Mutating a nanobody against a bacterial SMI1-KNR4 protein

The nanobody in this study covered a surface of a bacterial SMI1-KNR4 cell-wall protein where helices meet neighbouring loops. Tryptophan, cysteine, valine and leucine side chains gave the patch a partly nonpolar character, and arginines and acidic residues lay among them.

The target sequence was: MEDVIQYILETNGPDETPPELPDEQLLARIEKEHGIQLPAGLREFLLCVGDVERGRLEPVTVTDEDRHTYLPELMEIAWDQGVPRDLIVLCEDEGDFYLVGPDGAVVLWRCIGEGGLTEDRWESVWDWARDEWLRL

The starting nanobody sequence was: QVQLVQSGGGLVQAGGSLRLSCAASVRDLRILLWGWYRQAPGKQRELVADIIPAGYTFYADSGKGRFTISRDNAKNTVYLQMNRLKPEDTAVYYCHAIFLGGRPGEAWGQGTQVTVSS

Here is the predicted structure of the unmutated complex.
């Protein structure tokens, strides 16, 4: 029975080590080099749990540019889709984006259908983390 | 298997206070979310409060202003301080944790009865 082996491979994923936790110096360098301004809530999120890989939703990371979650690369993809530059990617989900605005709230950008922002809103990154990311 | 062990419930008169405790059985867990839930007879389990890594807390309206969630990371323990208790707070209270320990997981405590008499 190979199902147990396949389950183990799927739960470990292709990255055998978790990403590292960033520090303030790295975040400041990311902001300068990529022309972004991290909202305070997203900055706190990255500093506290920016090394966590868990669940179906995979929030952005900043410590390994080869990951599919790498924030600067996801920002370039989002900008190419027309996302305003003051909205910062928190999480990509099958082409859609959870974005953090300057007020710290999280909104959802859909790329399918008419595209653009939906009416979905979470008042903070941590409200989103509780309700969407950590939802079990 | 991770177990959450609860203590601190009991019988109290309206207006009184109780402090619930819940400890994780292993020390090498990284807790991403602690929560307290309650279930009164014949009702669905409902969230009372939760707390996440940065200390950010949430309180359901039923306990807001009266209940305080806190944690002690060194002991892998979460607390619920319940003040000015009302008869409608009578329920079985459950702690809940979402954690990492090699793999993502969650666990529930065994439940503790809180009874508030008028």
């Amino acid at each position: 029975m190979e199902d147990v082996i396949q389950y183990i491979l799927e739960t470990n994923g292709p990255d055998e080590t978790p990403p590292e936790l960033p520090d303030e110096q790295l975040l400041a360098r990311i902001e300068k080099e990529h022309g972004i301004q991290l909202p305070a809530g997203l900055r706190e999120f990255l500093l506290c749990v920016g090394d966590v890989e868990r669940g179906r939703l995979e929030p952005v990371t900043v410590t390994d540019e080869d990951r599919h979650t790498y924030l600067p690369e996801l920002m370039e993809i989002a900008w190419d889709q027309g996302v305003p530059r003051d909205l910062i990617v928190l999480c990509e989900d099958e082409g859609d984006f959870y974005l953090v605005g300057p007020d710290g709230a999280v909104v959802l950008w859909r790329c399918i259908g008419e595209g653009g922002l939906t009416e979905d809103r979470w008042e903070s990154v941590w409200d989103w983390a509780r309700d969407e990311w950590l939802r079990l | 298997q991770v177990q959450l062990v609860q203590s601190g419930g009991g019988l109290v008169q309206a207006g009184g206070s109780l402090r619930l405790s819940c400890a994780a059985s292993v020390r090498d867990l990284r807790i991403l979310l602690w929560g307290w839930y309650r279930q009164a007879p014949g009702k669905q389990r409902e969230l009372v409060a939760d707390i996440i890594p940065a200390g950010y807390t949430f309180y359901a309206d039923s306990g807001k202003g009266r209940f305080t969630i806190s944690r002690d990371n060194a002991k892998n323990t979460v607390y619920l301080q319940m003040n000015r208790l009302k008869p409608e707070d009578t329920a079985v209270y459950y702690c809940h944790a979402i954690f990492l320990g090699g793999r993502p997981g969650e666990a529930w405590g065994q439940g503790t009865q809180v009874t508030v008499s008028s």

All structures and effects on binding described here were computed, and none was measured. Residues are numbered sequentially along each chain, without an antibody numbering scheme.

In the starting model, the binder's CDR1 loop placed Arg30 in a salt bridge with target Asp51 and a hydrogen bond with the backbone of target Cys48. CDR2 lay against target Glu44, Trp126 and Arg130, while CDR3 reached target Tyr7, Val52, Arg54 and Leu134. Each step introduced mutations into the best design so far and was compared with it.

Step 1 combined A54I in CDR2 with G101L in CDR3. Ala54 had rested against target Glu44, and Gly101 had no steady contact. The variant ranked higher, and both mutations were carried forward. Ile54 lay against target Cys48 and Trp126, whereas Leu101 found no lasting partner. The gain probably came from the larger side chain at 54 covering nonpolar surface, although the two mutations were not tested apart.

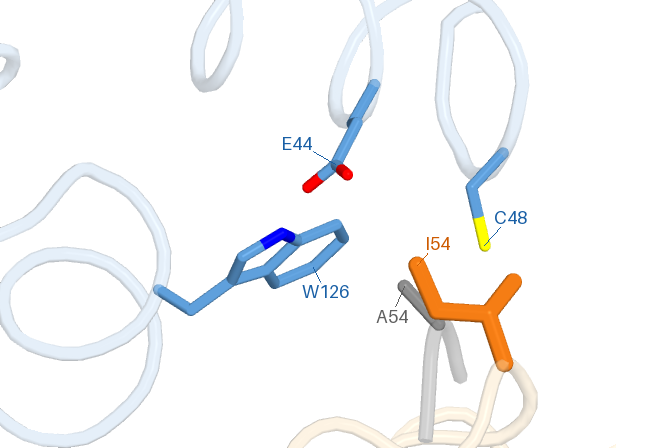
A54I beside target Glu44, Cys48 and Trp126, with the old side chain in gray, the new one in orange and target residues in blue. Here and below, any dashes link polar atoms that lie close in one sampled model; the description keeps to bonds found in a majority of the models.

Step 2 introduced L32P, R103K and P104S. Leu32 had touched target Val52 and Pro104 target Arg54, while Arg103 now had no steady partner. This design ranked far lower and was dropped. It could not be placed reliably on the target. Proline may have distorted CDR1, but there were no contacts from which to judge.

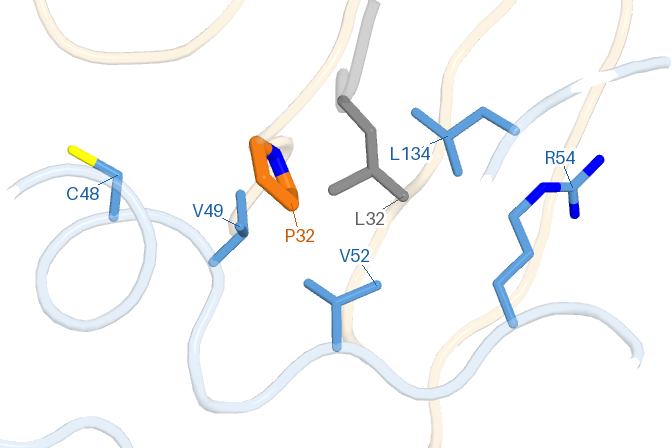
L32P with target Cys48, Val49, Val52, Arg54 and Leu134.

Step 3 changed CDR2 through I54W and Y56H. Both old residues had touched target Trp126, and Ile54 also met target Cys48. The pair ranked lower and was not kept. Trp54 retained its predecessor's partners and added target Val49, while His56 stayed on Trp126 and hydrogen bonded to target Glu44. The added contacts did not explain the decline, though tryptophan may have been too bulky or histidine a poorer cover than tyrosine.

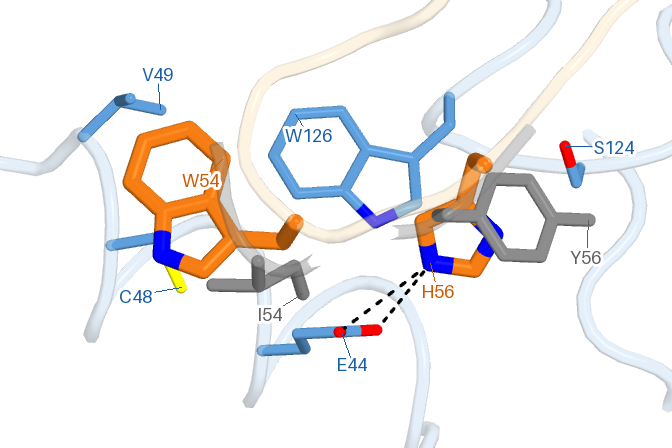
I54W and Y56H with target Glu44, Cys48, Val49, Ser124 and Trp126.

In step 4, R30W replaced the arginine bonded to target Cys48 and Asp51, and P104Q replaced the proline against target Arg54. The result ranked far lower, and no dependable binding arrangement emerged. Tryptophan cannot form a salt bridge, so losing that charge pair was a plausible cause, though P104Q may have contributed.

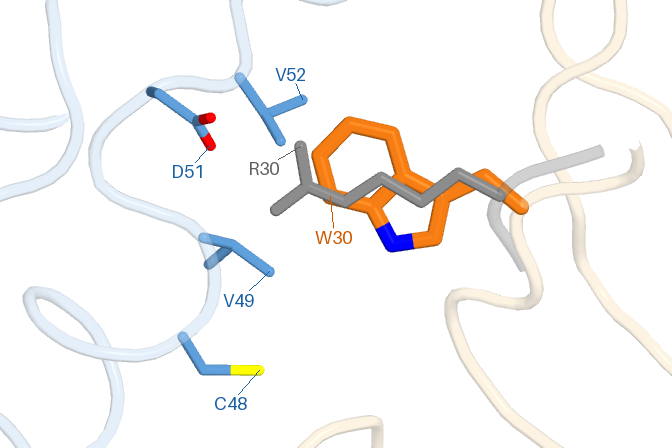
R30W with target Cys48, Val49, Asp51 and Val52.

Step 5 brought together L32Y, L33N and I54L. Leu32 had met target Val52, Leu33 target Leu134, and Ile54 target Cys48 and Trp126. The variant ranked far lower, and its position on the target was uncertain. Exchanging two leucines for a bulky ring and a polar amide may have spoiled the fit of CDR1 to its nonpolar partners.

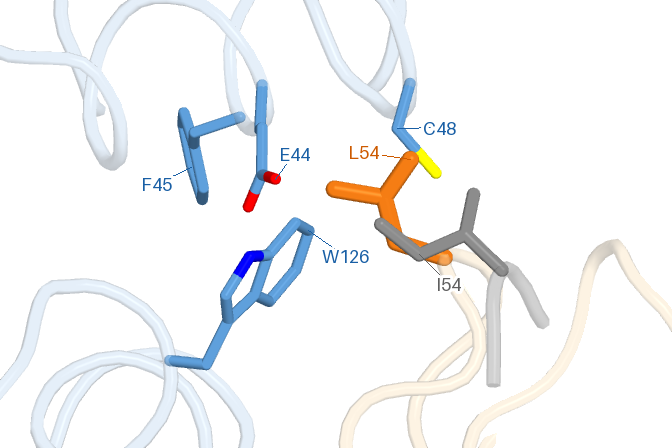
I54L, laid onto the earlier design's pose, with target Glu44, Phe45, Cys48 and Trp126.

Step 6 made I52F, L100V and P104I, at positions that had touched target Trp126, Val52 and Arg54, respectively. It ranked far higher and became the best design so far. The binder shifted, and Phe52 spanned target Trp126, Ala129 and Arg130, while Val100 and Ile104 both met target Val52. Binder Leu32 gained target Leu134 and binder Tyr56 gained target Ser124, although binder Ile98 left Arg54. A phenyl ring suits a surface formed by an indole, a methyl group and the long side chain of arginine, so Phe52 probably helped. Its share could not be separated from that of the CDR3 mutations.

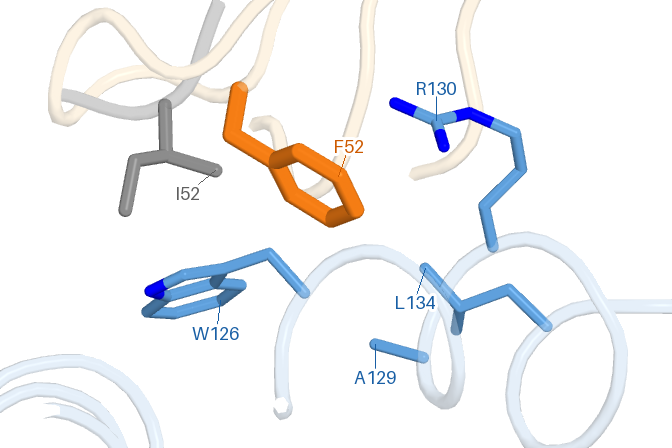
I52F with target Trp126, Ala129, Arg130 and Leu134.

Step 7 paired I54L with E106D. Ile54 had lain against target Cys48 and Trp126, and Glu106 had no regular contact. These conservative mutations ranked far lower and were discarded. Leu54 touched target Glu44 and Cys48 but no longer Trp126, and Asp106 reached target Leu136. Among other changes, binder Gly102 made a backbone hydrogen bond to target Arg54, and binder Leu32 lost target Val52. Leucine branches farther from the backbone than isoleucine, and that shape may have fitted less well beside Trp126.

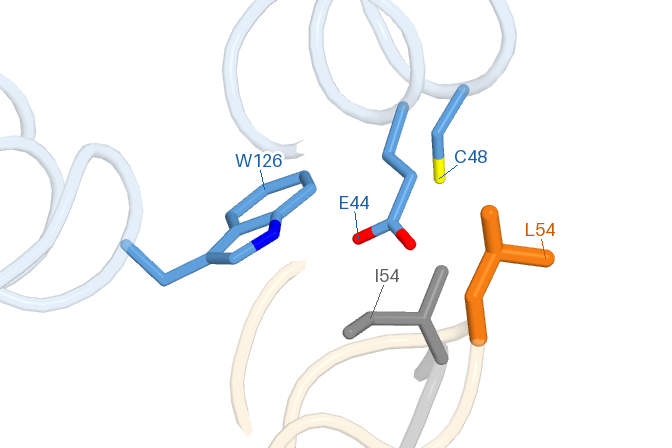
I54L with target Glu44, Cys48 and Trp126.

Step 8 applied P53I and G55N to CDR2 residues that had no steady contact. The design ranked about the same, so the step 6 design was retained. Ile53 reached target Cys48, and Asn55 remained free. The binder shifted, gaining contacts through Arg30 and Leu32 but losing others, including Leu33 with target Leu134 and Ile54 with target Cys48. Gains and losses apparently cancelled.

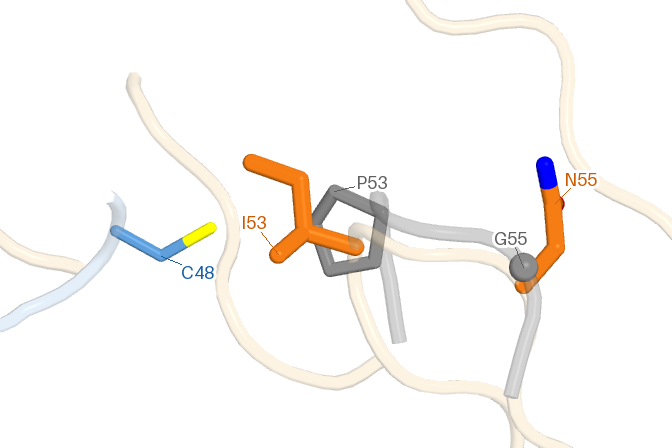
P53I and G55N with target Cys48.

Step 9 tested F52L and R103G. Phe52 had covered target Trp126, Ala129 and Arg130, while Arg103 lacked a stable partner. The variant ranked far lower. In the shifted complex, Leu52 kept only Trp126, Gly103 just grazed target Arg54, and binder Tyr56 lost target Ser124. Leucine seemed unable to cover as much of the helix as the ring had.

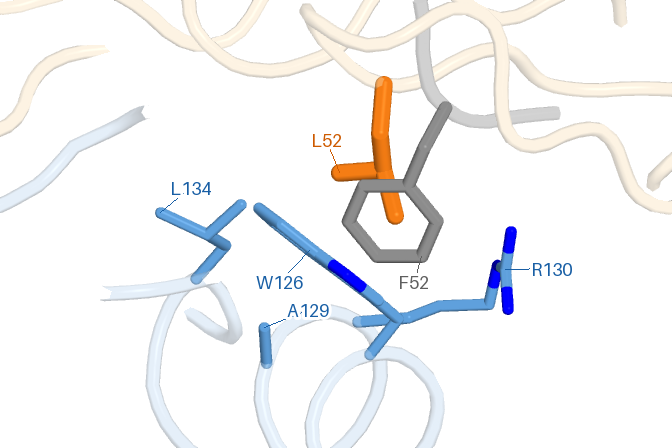
F52L with target Trp126, Ala129, Arg130 and Leu134.

Step 10 placed two aspartates in CDR3 through R103D and E106D. Neither old residue had touched the target consistently. This design ranked higher and became the best design so far. Asp103 settled against target Arg54 and Asp106 against target Leu136, while binder Leu32 lost target Val52. Replacing a positive charge with a negative one beside an arginine was a likely benefit, although no salt bridge was seen. Because E106D had also been present in step 7, this result pointed toward I54L as the liability there.

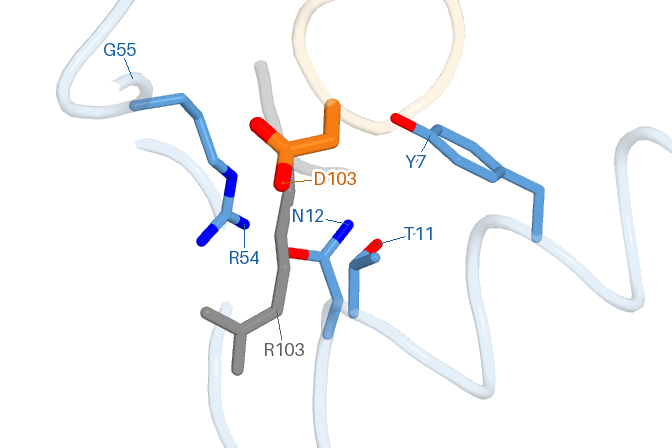
R103D with target Tyr7, Thr11, Asn12, Arg54 and Gly55.

Step 11 combined H96S with D103Q. His96 had only brushed target Leu136, and Asp103 had rested on target Arg54. The combination ranked lower and was set aside. Neither new residue held a steady contact. This fitted a preference for aspartate near Arg54, though removing the histidine may also have mattered.

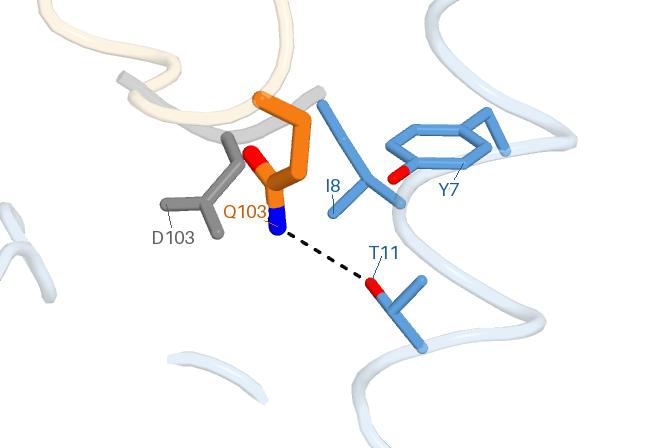
D103Q, with the old binder laid onto the new pose, beside target Tyr7, Ile8 and Thr11.

In step 12, I54G removed a side chain that by now touched target Glu44, Cys48 and Trp126, and D103R reversed the charge beside target Arg54. The design ranked far lower. Gly54 scarcely reached Cys48 and Arg103 had no lasting contact, although binder Leu32 regained target Val52 and binder Phe52 added target Leu134. Lost nonpolar packing and charge repulsion could both have contributed.

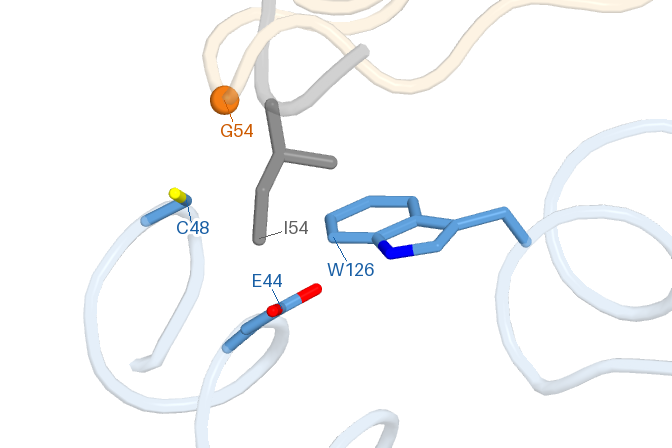
I54G with target Glu44, Cys48 and Trp126.

Step 13 introduced L32S, L33I and D103Y. Both leucines had met target Leu134, and Asp103 had met target Arg54. Ranking far lower, the variant also lacked a trustworthy placement. Weaker nonpolar cover of Leu134 and loss of the negative charge were possible causes, but no modelled contacts could confirm either.

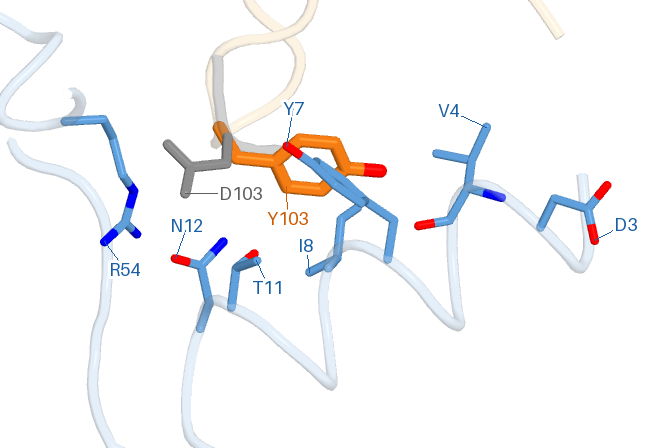
D103Y, laid onto the earlier design's pose, with target residues including Tyr7, Thr11, Asn12 and Arg54.

Step 14 made D50E and Y56M. Asp50 had formed a salt bridge with target Arg130. Tyr56 had lain against target Ser124, Trp126 and Asp127, hydrogen bonding to the serine and the aspartate. The outcome was a far lower rank. The binder moved, and Glu50 preserved the salt bridge, but Met56 kept only Trp126. Methionine lacks tyrosine's ring and hydroxyl, which probably accounted for some of the loss, and the longer acid at 50 may have displaced the binder.

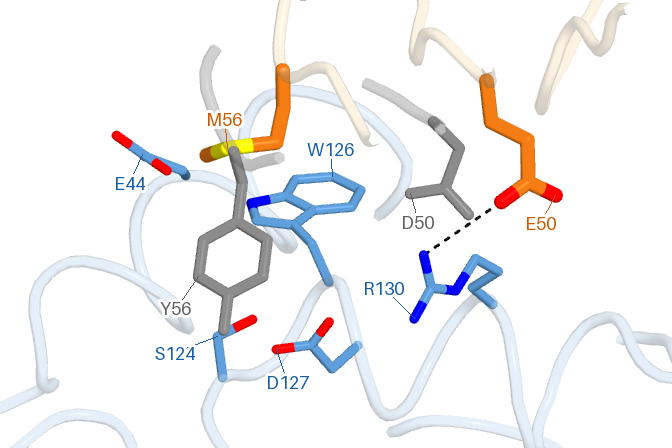
Y56M and D50E with target Glu44, Ser124, Trp126, Asp127 and Arg130.

Step 15 combined F52L, I54P and D106E. Phe52 had touched target Trp126, Ala129 and Arg130, Ile54 target Glu44, Cys48 and Trp126, and Asp106 target Leu136. The variant ranked lower. Pro54 and Glu106 kept the same partners, but Leu52 lost Ala129, and binder Tyr56 again left target Ser124. New contacts from binder Leu32 and Pro53 evidently did not compensate. The resemblance to step 9 strengthened the case for a ring at 52.

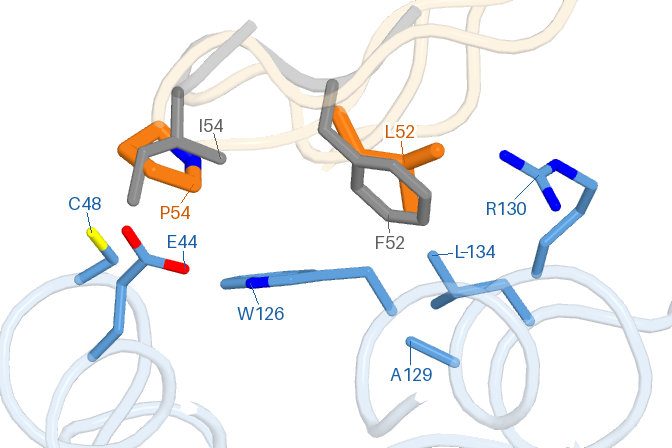
F52L and I54P with target Glu44, Cys48, Trp126, Ala129, Arg130 and Leu134.

Step 16 tried F52D, F58V and D103E. Both phenylalanines had lain against target Arg130, with Phe52 also on target Trp126 and Ala129, and Asp103 had touched target Arg54. This design ranked far lower. Asp52 kept only Trp126, Val58 met target Glu123, and Glu103 had no steady partner despite its charge. As the binder shifted, its Leu32 and Leu33 left target Leu134, and its Asp50 no longer packed against Arg130. Removing both rings probably undermined the fit along that helix.

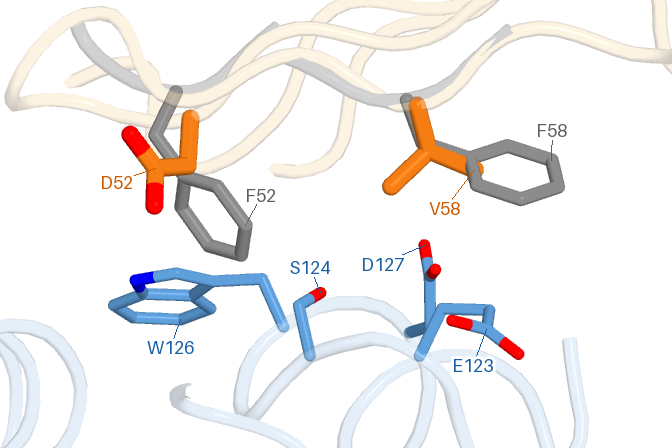
F52D and F58V, with the old binder laid onto the new pose, beside target Glu123, Ser124, Trp126 and Asp127.

Step 17 introduced L32A, L101F and I104L. Leu32 had touched target Leu134, Leu101 had grazed target Tyr7, and Ile104 had come to lie against target Arg54 and Trp133. The variant ranked far lower. In a shifted arrangement, Ala32 only skimmed target Val49 and Val52, Phe101 met target Val4, Ile8 and Pro18, and Leu104 met Tyr7. Binder Ile98 and Asp106 both lost target Leu136. Contacts near the target's amino terminus appeared to be a poor exchange for those near its carboxyl terminus.

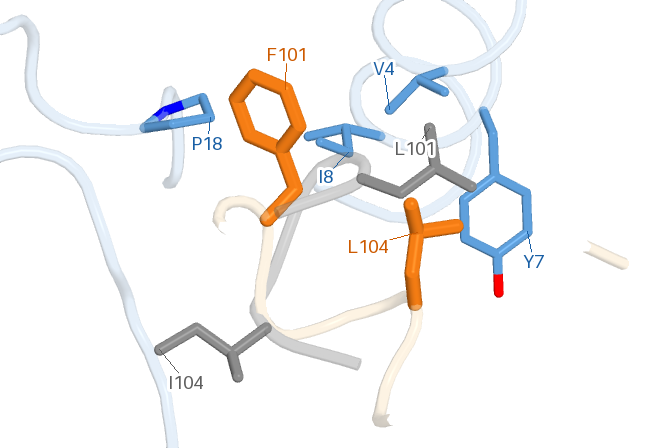
I104L and L101F, with the old binder laid onto the new pose, beside target Val4, Tyr7, Ile8 and Pro18.

Step 18 made D50Y, T57Q and I98Y. Asp50 had held the salt bridge to target Arg130, Thr57 had lightly touched the same arginine, and Ile98 had rested on target Leu134 and Leu136. The design ranked far lower and yielded no reliable complex. Loss of the charge pair or crowding by either tyrosine could have been responsible.

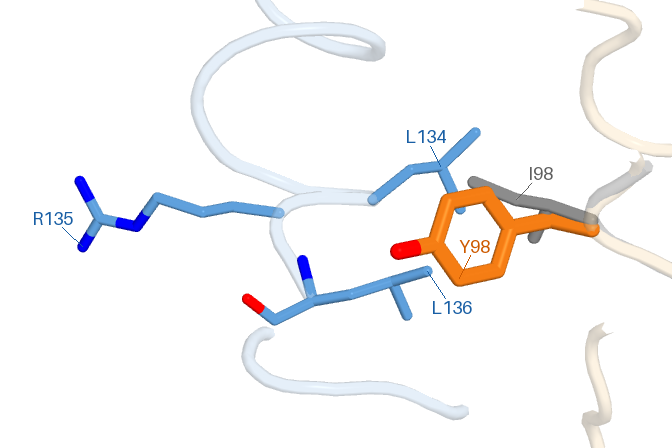
I98Y, laid onto the earlier design's pose, with target Leu134, Arg135 and Leu136.

The best design overall was that of step 10, carrying I52F, A54I, L100V, G101L, R103D, P104I and E106D. It ranked far higher than the starting nanobody, and its interface was predicted with confidence.

Its sequence was: QVQLVQSGGGLVQAGGSLRLSCAASVRDLRILLWGWYRQAPGKQRELVADIFPIGYTFYADSGKGRFTISRDNAKNTVYLQMNRLKPEDTAVYYCHAIFVLGDIGDAWGQGTQVTVSS

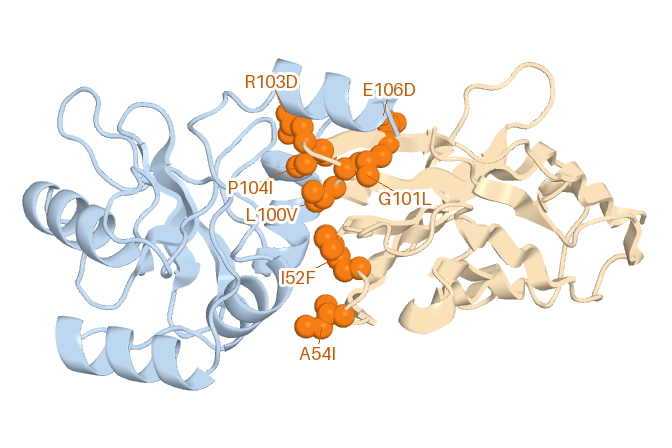
The whole final complex, with the target in pale blue, the binder in pale orange and side chains that differ from the start as orange spheres.

The predictions favored a binder whose CDR2 fitted closely around target Trp126 and Arg130. That meant phenylalanines at 52 and 58, aspartate at 50 for the salt bridge, isoleucine at 54 reaching to target Cys48, and tyrosine at 56 hydrogen bonding to target Ser124 and Asp127. In CDR1 they favored Arg30 paired with target Asp51, and leucines at 32 and 33 against target Leu134. In CDR3 they favored branched nonpolar residues at 98, 100 and 104 over target Val52, Trp133, Leu134 and Leu136, with aspartates at 103 beside target Arg54 and at 106 beside Leu136.

Because mutations always came in groups, each of these preferences remained an inference. On that evidence, the changes to avoid were removing the CDR2 rings, replacing Arg30 or the leucines at 32 and 33, altering the size or branching at 54, and giving up the aspartate at 103. Extra contacts alone did not improve predicted binding, which seemed to depend on matching shape and charge across the patch.